# Tuning an antibody Fv against biotin carboxyl carrier protein

The starting design is an antibody Fv that sits over a loop and neighbouring strands of its target, the biotin carboxyl carrier protein of acetyl-CoA carboxylase from Bacillota. Every structure and binding outcome here is a computed prediction, not a laboratory measurement.

Target: MDTAKIKEIISIFESSTLSSMHLEADDMKITLKKEGSAAVSAPLSISVPTPEAAVPVLEQPAQPAAQGDAVRSPLVGTFYAAPGAGAKPYVEVGSTVKEGDILCIIEAMKVMNEIHAPRAGVIKEIRVKDGDMVQFDEELMVIGD

Starting design: VH: QVQLQESGPGLVKPSETLSLTCTVSGFSVSNYPLHWVRQAPGKGLEWLGVIYNNGDTNYNTPFTSRLTISVDTSKNQFSLKLSSVTAADTAVYYCAREEAYALDHWGQGTLVTVSS VL: EIVLTQSPDFQSVTPKEKVTITCRASQSVSKWLHWYQQKPDQSPKLLIKHATELQSGIPSRFSGSGSGTDFTLTINSLEAEDAATYYCQQTEDGILTFGQGTKLEIK

Predicted starting complex, target first:
Amino acid sequence: MDTAKIKEIISIFESSTLSSMHLEADDMKITLKKEGSAAVSAPLSISVPTPEAAVPVLEQPAQPAAQGDAVRSPLVGTFYAAPGAGAKPYVEVGSTVKEGDILCIIEAMKVMNEIHAPRAGVIKEIRVKDGDMVQFDEELMVIGD
Amino acid sequence: QVQLQESGPGLVKPSETLSLTCTVSGFSVSNYPLHWVRQAPGKGLEWLGVIYNNGDTNYNTPFTSRLTISVDTSKNQFSLKLSSVTAADTAVYYCAREEAYALDHWGQGTLVTVSS
Amino acid sequence: EIVLTQSPDFQSVTPKEKVTITCRASQSVSKWLHWYQQKPDQSPKLLIKHATELQSGIPSRFSGSGSGTDFTLTINSLEAEDAATYYCQQTEDGILTFGQGTKLEIK
């Protein structure tokens, strides 16, 4: 892998909205991370009285996070739901799976990576679509009871 | 190197079965969807069908009653059988591999002539 | 069945000029549109997958654009070796289809 390709990858990451990226290809692993939007840069002013009553707002108790176990992408790549063009998807919401069943494919750098079920269960949710670019550790789907 | 090569009889009599084999190297037939495409002389490309790595098949509508695609993993080959052929089935037949929903590698093609 | 209509059917072009070939789908194929080059007496070769992704080993003068129903293959500075027939293909539908082809000749 030459430095020109690495520079290109860094440029893509910097121009994206990603906060971190992990690439694993043939003979290298790259992890990139943006600084800055952390909880830092909070206003330093303390002149804000803390209005106890004035709270907003967007309470989002997300649904108990994933009503089951999330299946996450082990790498950055392109999501494929089916074994090939015109085929039925490996799974759909409501599908019963066993540990080790193929759930989807993530393609990265011309390598097709099968994603296997980490346990038996029922697919409760699929969060990505055919052809979507997915990030490292992105939730692809949820397996529940 | 990924390679595909068609083989089989170049001449088939009307009403008989056209039978072709694609021998592959550089990858396993069990890991990729595998297609047959044909091209009548002077005409465009016509997709015939695919066999997926789980063994399921999908055939173009005009061929659903006549076409069989199968795989032999022990020989790293897949095959096409087209029954009840006519002169309209005269064509160059290509095998091809699918990756990421596109046909990324093709065989050289083999001409099959249907004639008495 | 999704019908792919290419334009033009035939084009004779002077070297070094820009060539544009279009493919229109009868319904959306998203990005699942691919371009193939077939030189005389040769098998097809994948040039561009997923509407815009240039395959390894293909000269950078080739590019693809579009999504949905309208797609374009562009050759920015035509070389003599580019004389061929070009096909688009969709793989969105369960029945895969090719366009009718565009024959490109060099003057």

Numbering is sequential along each chain. Binder residues are marked HC (heavy chain) or LC (light chain), and unmarked residues belong to the target.

HC Tyr52, HC Glu98 and HC Tyr101 gather around Gly84 and Ala85 in the target loop, and LC Thr91 and LC Leu96 also meet Ala85. Nearby, Tyr80 lies against HC Ala100, HC Tyr101 and LC Trp32, while LC Lys49 forms a salt bridge with Glu107.

## Round 1: HC p.Tyr101Phe

HC p.Tyr101Phe gives a predicted loss. This CDR-H3 tyrosine rests against Tyr80, Gly84, Ala85 and Asp130, and hydrogen-bonds to the aspartate. Phenylalanine lacks only the hydroxyl, which suggests that the bond matters, although the variant cannot be placed reliably.

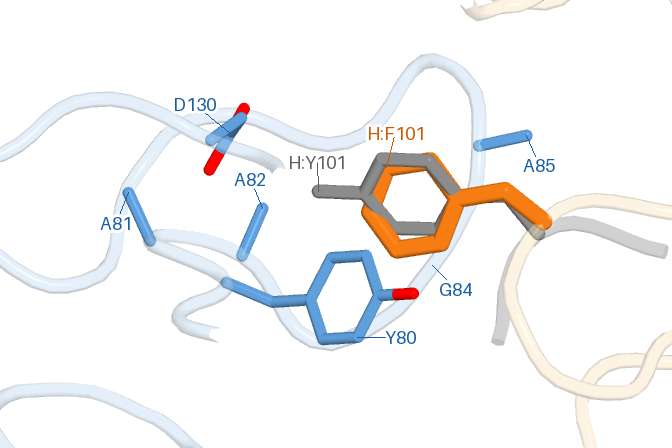
HC p.Tyr101Phe, with the old side chain gray, the new one orange, and target residues including Tyr80 and Asp130 blue. These views use one predicted model apiece and draw its polar contacts as dashes; the description keeps to bonds found in a majority of the models.

## Round 2: LC p.Thr91Leu

A predicted loss follows LC p.Thr91Leu. The small CDR-L3 threonine fits against Ala85. Leucine may crowd that spot, but the model offers no dependable complex to inspect.

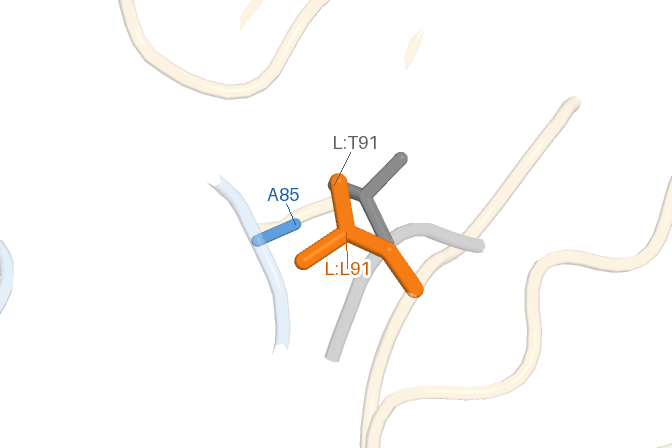
LC p.Thr91Leu beside target Ala85.

## Round 3: LC p.Thr91Phe

LC p.Thr91Phe also brings a predicted loss, and its placement is uncertain. Both replacements are larger and less polar than threonine, so the space beside Ala85 probably suits a compact side chain.

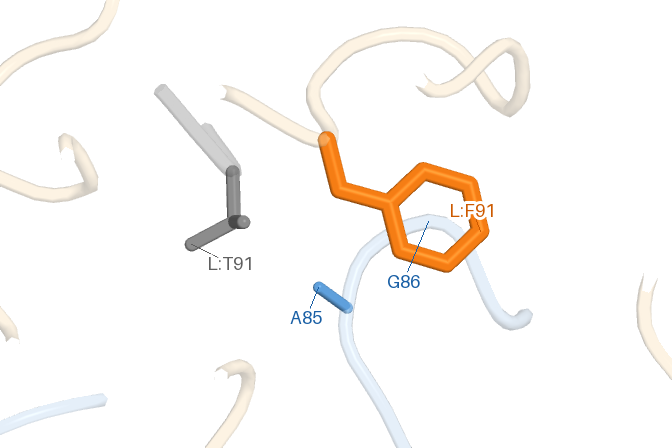
LC p.Thr91Phe with target Ala85 and Gly86.

## Round 4: HC p.Tyr101Met

With HC p.Tyr101Met, the predicted loss is large. No trustworthy pose emerges, but chemistry suggests a reason: flexible methionine supplies neither a flat ring for Tyr80 and the loop nor a hydroxyl for Asp130.

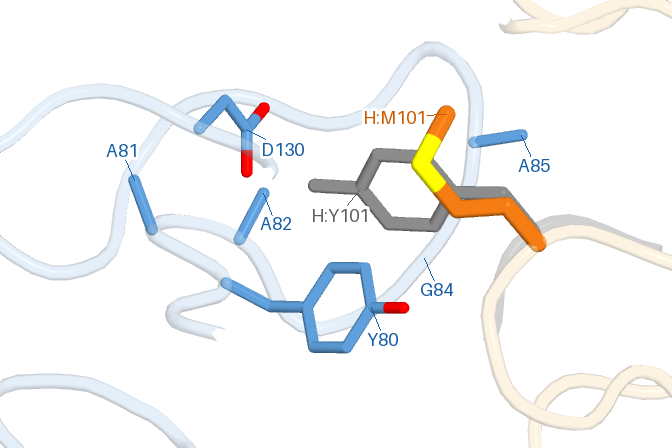
HC p.Tyr101Met laid onto the earlier design's pose, near target Tyr80 and Asp130.

## Round 5: LC p.Leu96Asp

LC p.Leu96Asp leaves predicted binding about level, and the incumbent stays. The CDR-L3 leucine touches Ala85, whereas aspartate finds no lasting partner. HC Tyr52 also loses its bond to the Ala87 backbone, and HC Glu98 its packing against Ala85. The contacts do not explain why this costs so little.

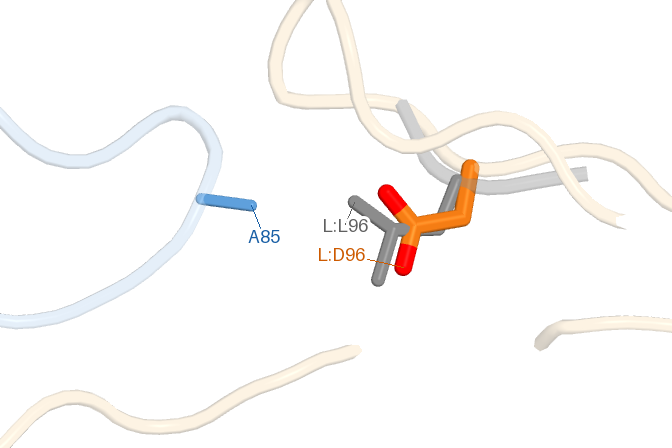
LC p.Leu96Asp beside target Ala85.

## Round 6: HC p.Tyr52Trp

The prediction hardly moves with HC p.Tyr52Trp, which is not kept. The CDR-H2 tyrosine covers Gly84, Ala85 and Ala87, bonding to the backbone of both alanines. Tryptophan retains the Ala85 bond and leans on Gly86 and Ala87, while LC Leu96 loses its Ala85 contact. Another aromatic hydrogen-bond donor apparently serves about as well.

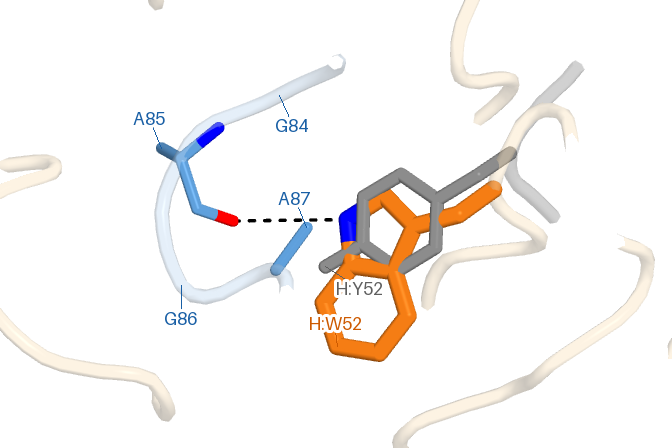
HC p.Tyr52Trp with target residues Gly84 to Ala87.

## Round 7: HC p.Tyr52Gly

HC p.Tyr52Gly causes a large predicted loss. Glycine has no side chain to cover the loop or bond to its backbone, which plausibly explains why the model cannot seat the variant with confidence.

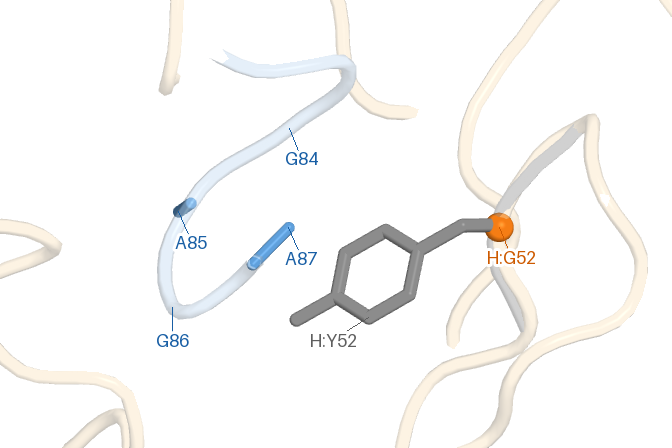
HC p.Tyr52Gly laid onto the earlier design's pose, beside target Gly84 to Ala87.

## Round 8: HC p.Asn53Lys

HC p.Asn53Lys yields a predicted gain, and the variant becomes the incumbent. The CDR-H2 asparagine only grazes Pro83 and Tyr90. Lysine does likewise but also just reaches Glu114, and HC Asn58 gains a hydrogen bond to the Gly86 backbone. Attraction between the long, positive side chain and the glutamate may contribute, although direct contact is slight.

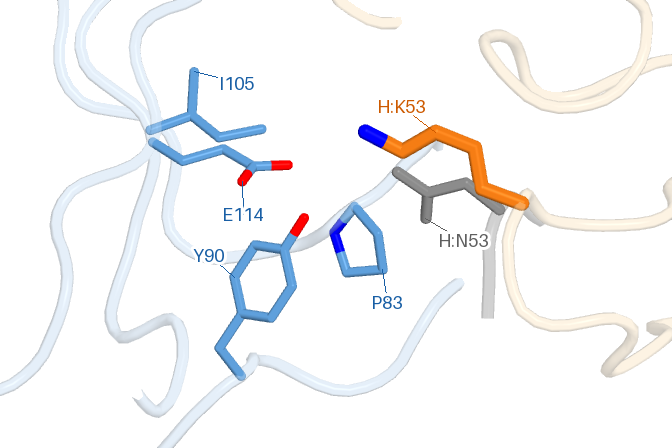
HC p.Asn53Lys with target Pro83, Tyr90, Ile105 and Glu114.

## Round 9: HC p.Tyr101Ile

The result of HC p.Tyr101Ile is a large predicted loss. In the incumbent, the tyrosine bonds to the Ala82 backbone as well as Asp130. Isoleucine's branched, nonpolar side chain can form neither bond and probably fits the ring's space poorly, though its pose remains unresolved.

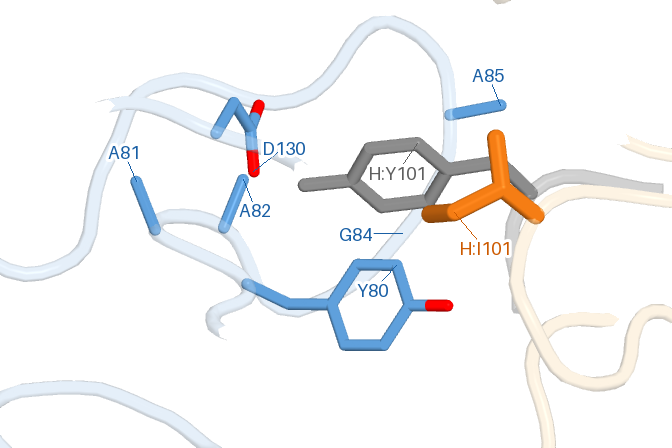
HC p.Tyr101Ile laid onto the earlier design's pose, near target Tyr80, Ala82 and Asp130.

## Round 10: HC p.Glu99Arg

A predicted gain comes with HC p.Glu99Arg, which is carried forward. This CDR-H3 glutamate, close to the similarly charged Glu107 in the starting design, merely brushes Lys110 in the incumbent. Arginine lies against Lys110 and Met112. The added packing, perhaps helped by removing a negative charge, seems to outweigh a lost hydrogen bond between HC Tyr52 and the Gly86 backbone.

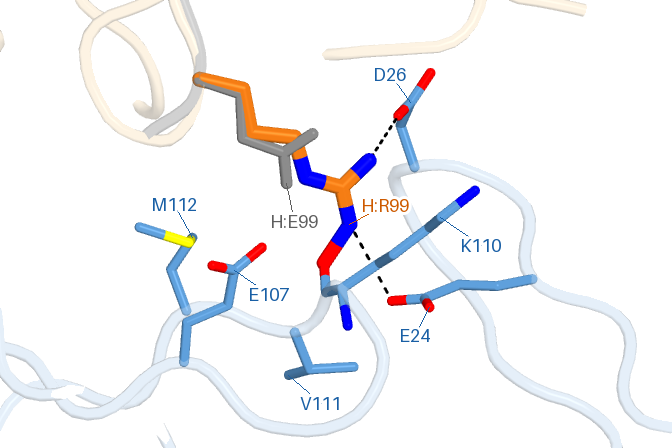
HC p.Glu99Arg, with the old binder laid onto the new pose, near target Glu107, Lys110 and Met112.

## Round 11: HC p.Tyr101Gly

HC p.Tyr101Gly produces a large predicted loss. It removes the ring that meets Tyr80 and the loop, along with the hydroxyl, and may also loosen CDR-H3. The modelled complex is too uncertain to separate these effects.

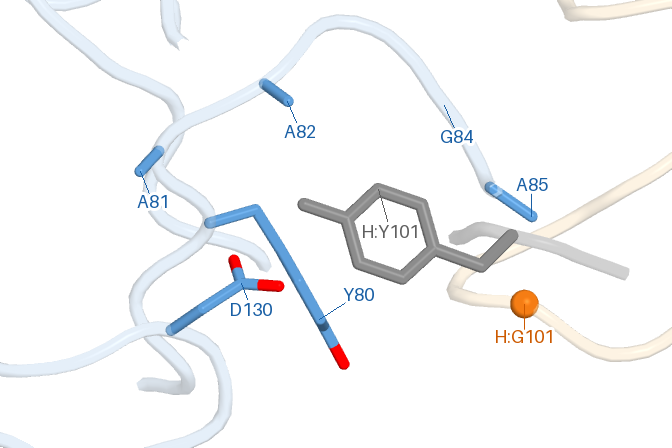
HC p.Tyr101Gly with target Tyr80, Gly84, Ala85 and Asp130.

## Round 12: HC p.Arg99Tyr

HC p.Arg99Tyr delivers a predicted gain and enters the incumbent. Tyrosine preserves arginine's packing against Lys110 and Met112, extends it to Glu107, and hydrogen-bonds to Glu107 and the Lys110 backbone. The position therefore seems to reward packing and well-placed hydrogen bonds more than positive charge.

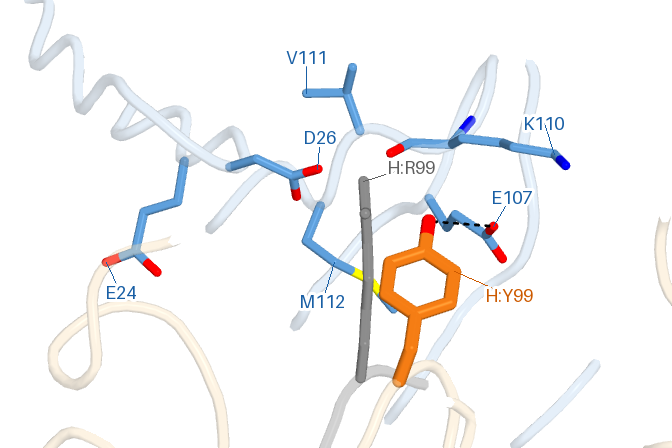
HC p.Arg99Tyr with target Glu107, Lys110 and Met112.

## Round 13: HC p.Glu98Val

For HC p.Glu98Val, the model predicts a large loss. The CDR-H3 glutamate sits against Gly84 and Ala85 and bonds to the Ala85 backbone. Valine's short side chain cannot accept a hydrogen bond, so a loop anchor is probably lost, though no reliable pose confirms this.

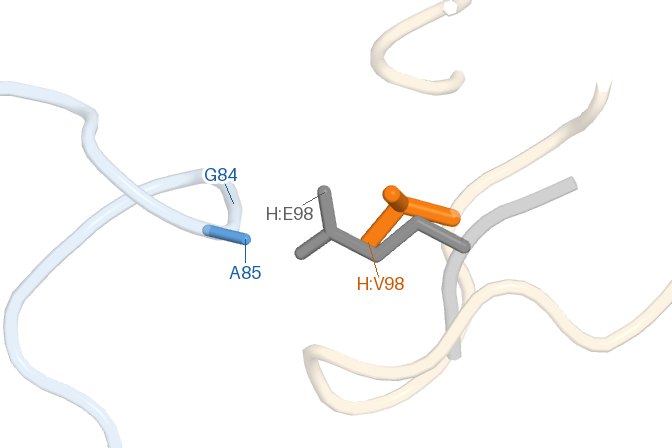
HC p.Glu98Val beside target Gly84 and Ala85.

## Round 14: HC p.Tyr101Phe

Repeated on the present incumbent, HC p.Tyr101Phe gives a large predicted loss. The ring still meets Tyr80, Gly84 and Ala85, but the hydrogen bonds to Asp130 and the Ala82 backbone disappear, as does the packing against Asp130. HC Ala100 and LC His50 also lose their hold on Tyr80. Since only the hydroxyl is removed, it likely both bonds to the target and keeps neighbouring contacts aligned.

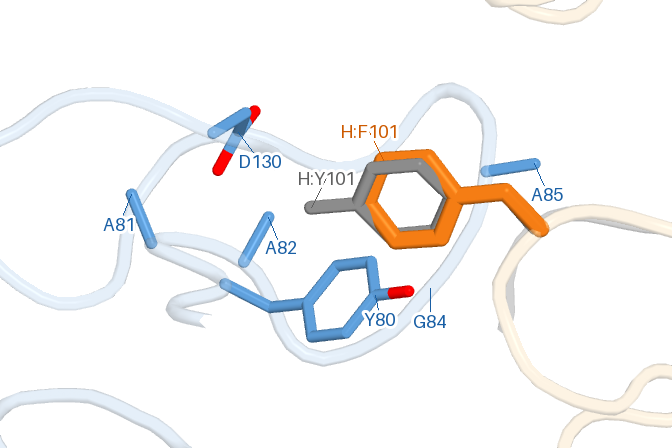
HC p.Tyr101Phe with target Tyr80, Ala82 and Asp130.

## Round 15: HC p.Gly26Glu

HC p.Gly26Glu is roughly neutral in the prediction, so the incumbent stands. The CDR-H1 glycine has only marginal contact with Asp26, and glutamate makes no consistent contact, as might be expected at the edge of an interface.

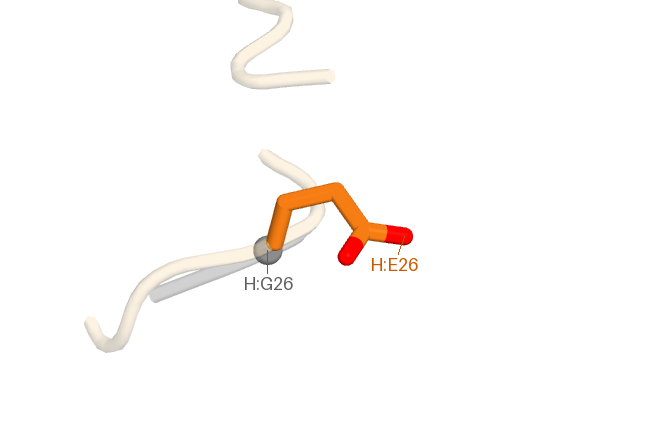
HC p.Gly26Glu, with no target residue close enough to be drawn.

## The final design

The best design is the incumbent from round 12. It carries HC p.Asn53Lys and HC p.Glu99Tyr, which together give a large predicted gain over the start.

Final design: VH: QVQLQESGPGLVKPSETLSLTCTVSGFSVSNYPLHWVRQAPGKGLEWLGVIYKNGDTNYNTPFTSRLTISVDTSKNQFSLKLSSVTAADTAVYYCAREYAYALDHWGQGTLVTVSS VL: EIVLTQSPDFQSVTPKEKVTITCRASQSVSKWLHWYQQKPDQSPKLLIKHATELQSGIPSRFSGSGSGTDFTLTINSLEAEDAATYYCQQTEDGILTFGQGTKLEIK

Its interface is modelled with confidence. HC Lys53 now forms a salt bridge with Glu114, and Asp26 takes a hydrogen bond from HC Tyr32 and a salt bridge from HC Arg97.

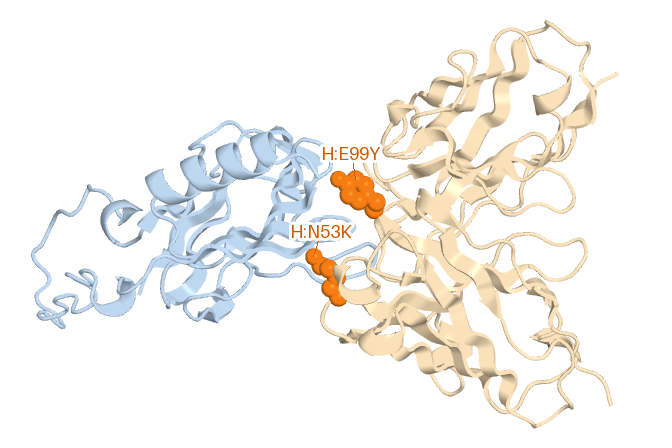
The final complex, with the target pale blue, the binder pale orange, and side chains that differ from the start as orange spheres.

## What this target wants from a binder

The predictions favor a binder that covers Tyr80 and the loop from Ala82 to Ala87, whose small residues leave backbone available for hydrogen bonds. Three positions carry this grip. HC 101 does best with tyrosine, supplying both ring and hydroxyl. HC 98 prefers glutamate to valine, and HC 52 accepts an aromatic donor, either tyrosine or tryptophan.

Around that core, the predictions favor tyrosine at HC 99, facing Glu107, Lys110 and Met112, and lysine at HC 53, near Glu114. LC 96 and HC 26 tolerate the acidic residues tried, without benefit. They weigh against bulky hydrophobic residues at LC 91, glutamate at HC 99, and mutations that strip hydrogen-bonding groups from the three core positions.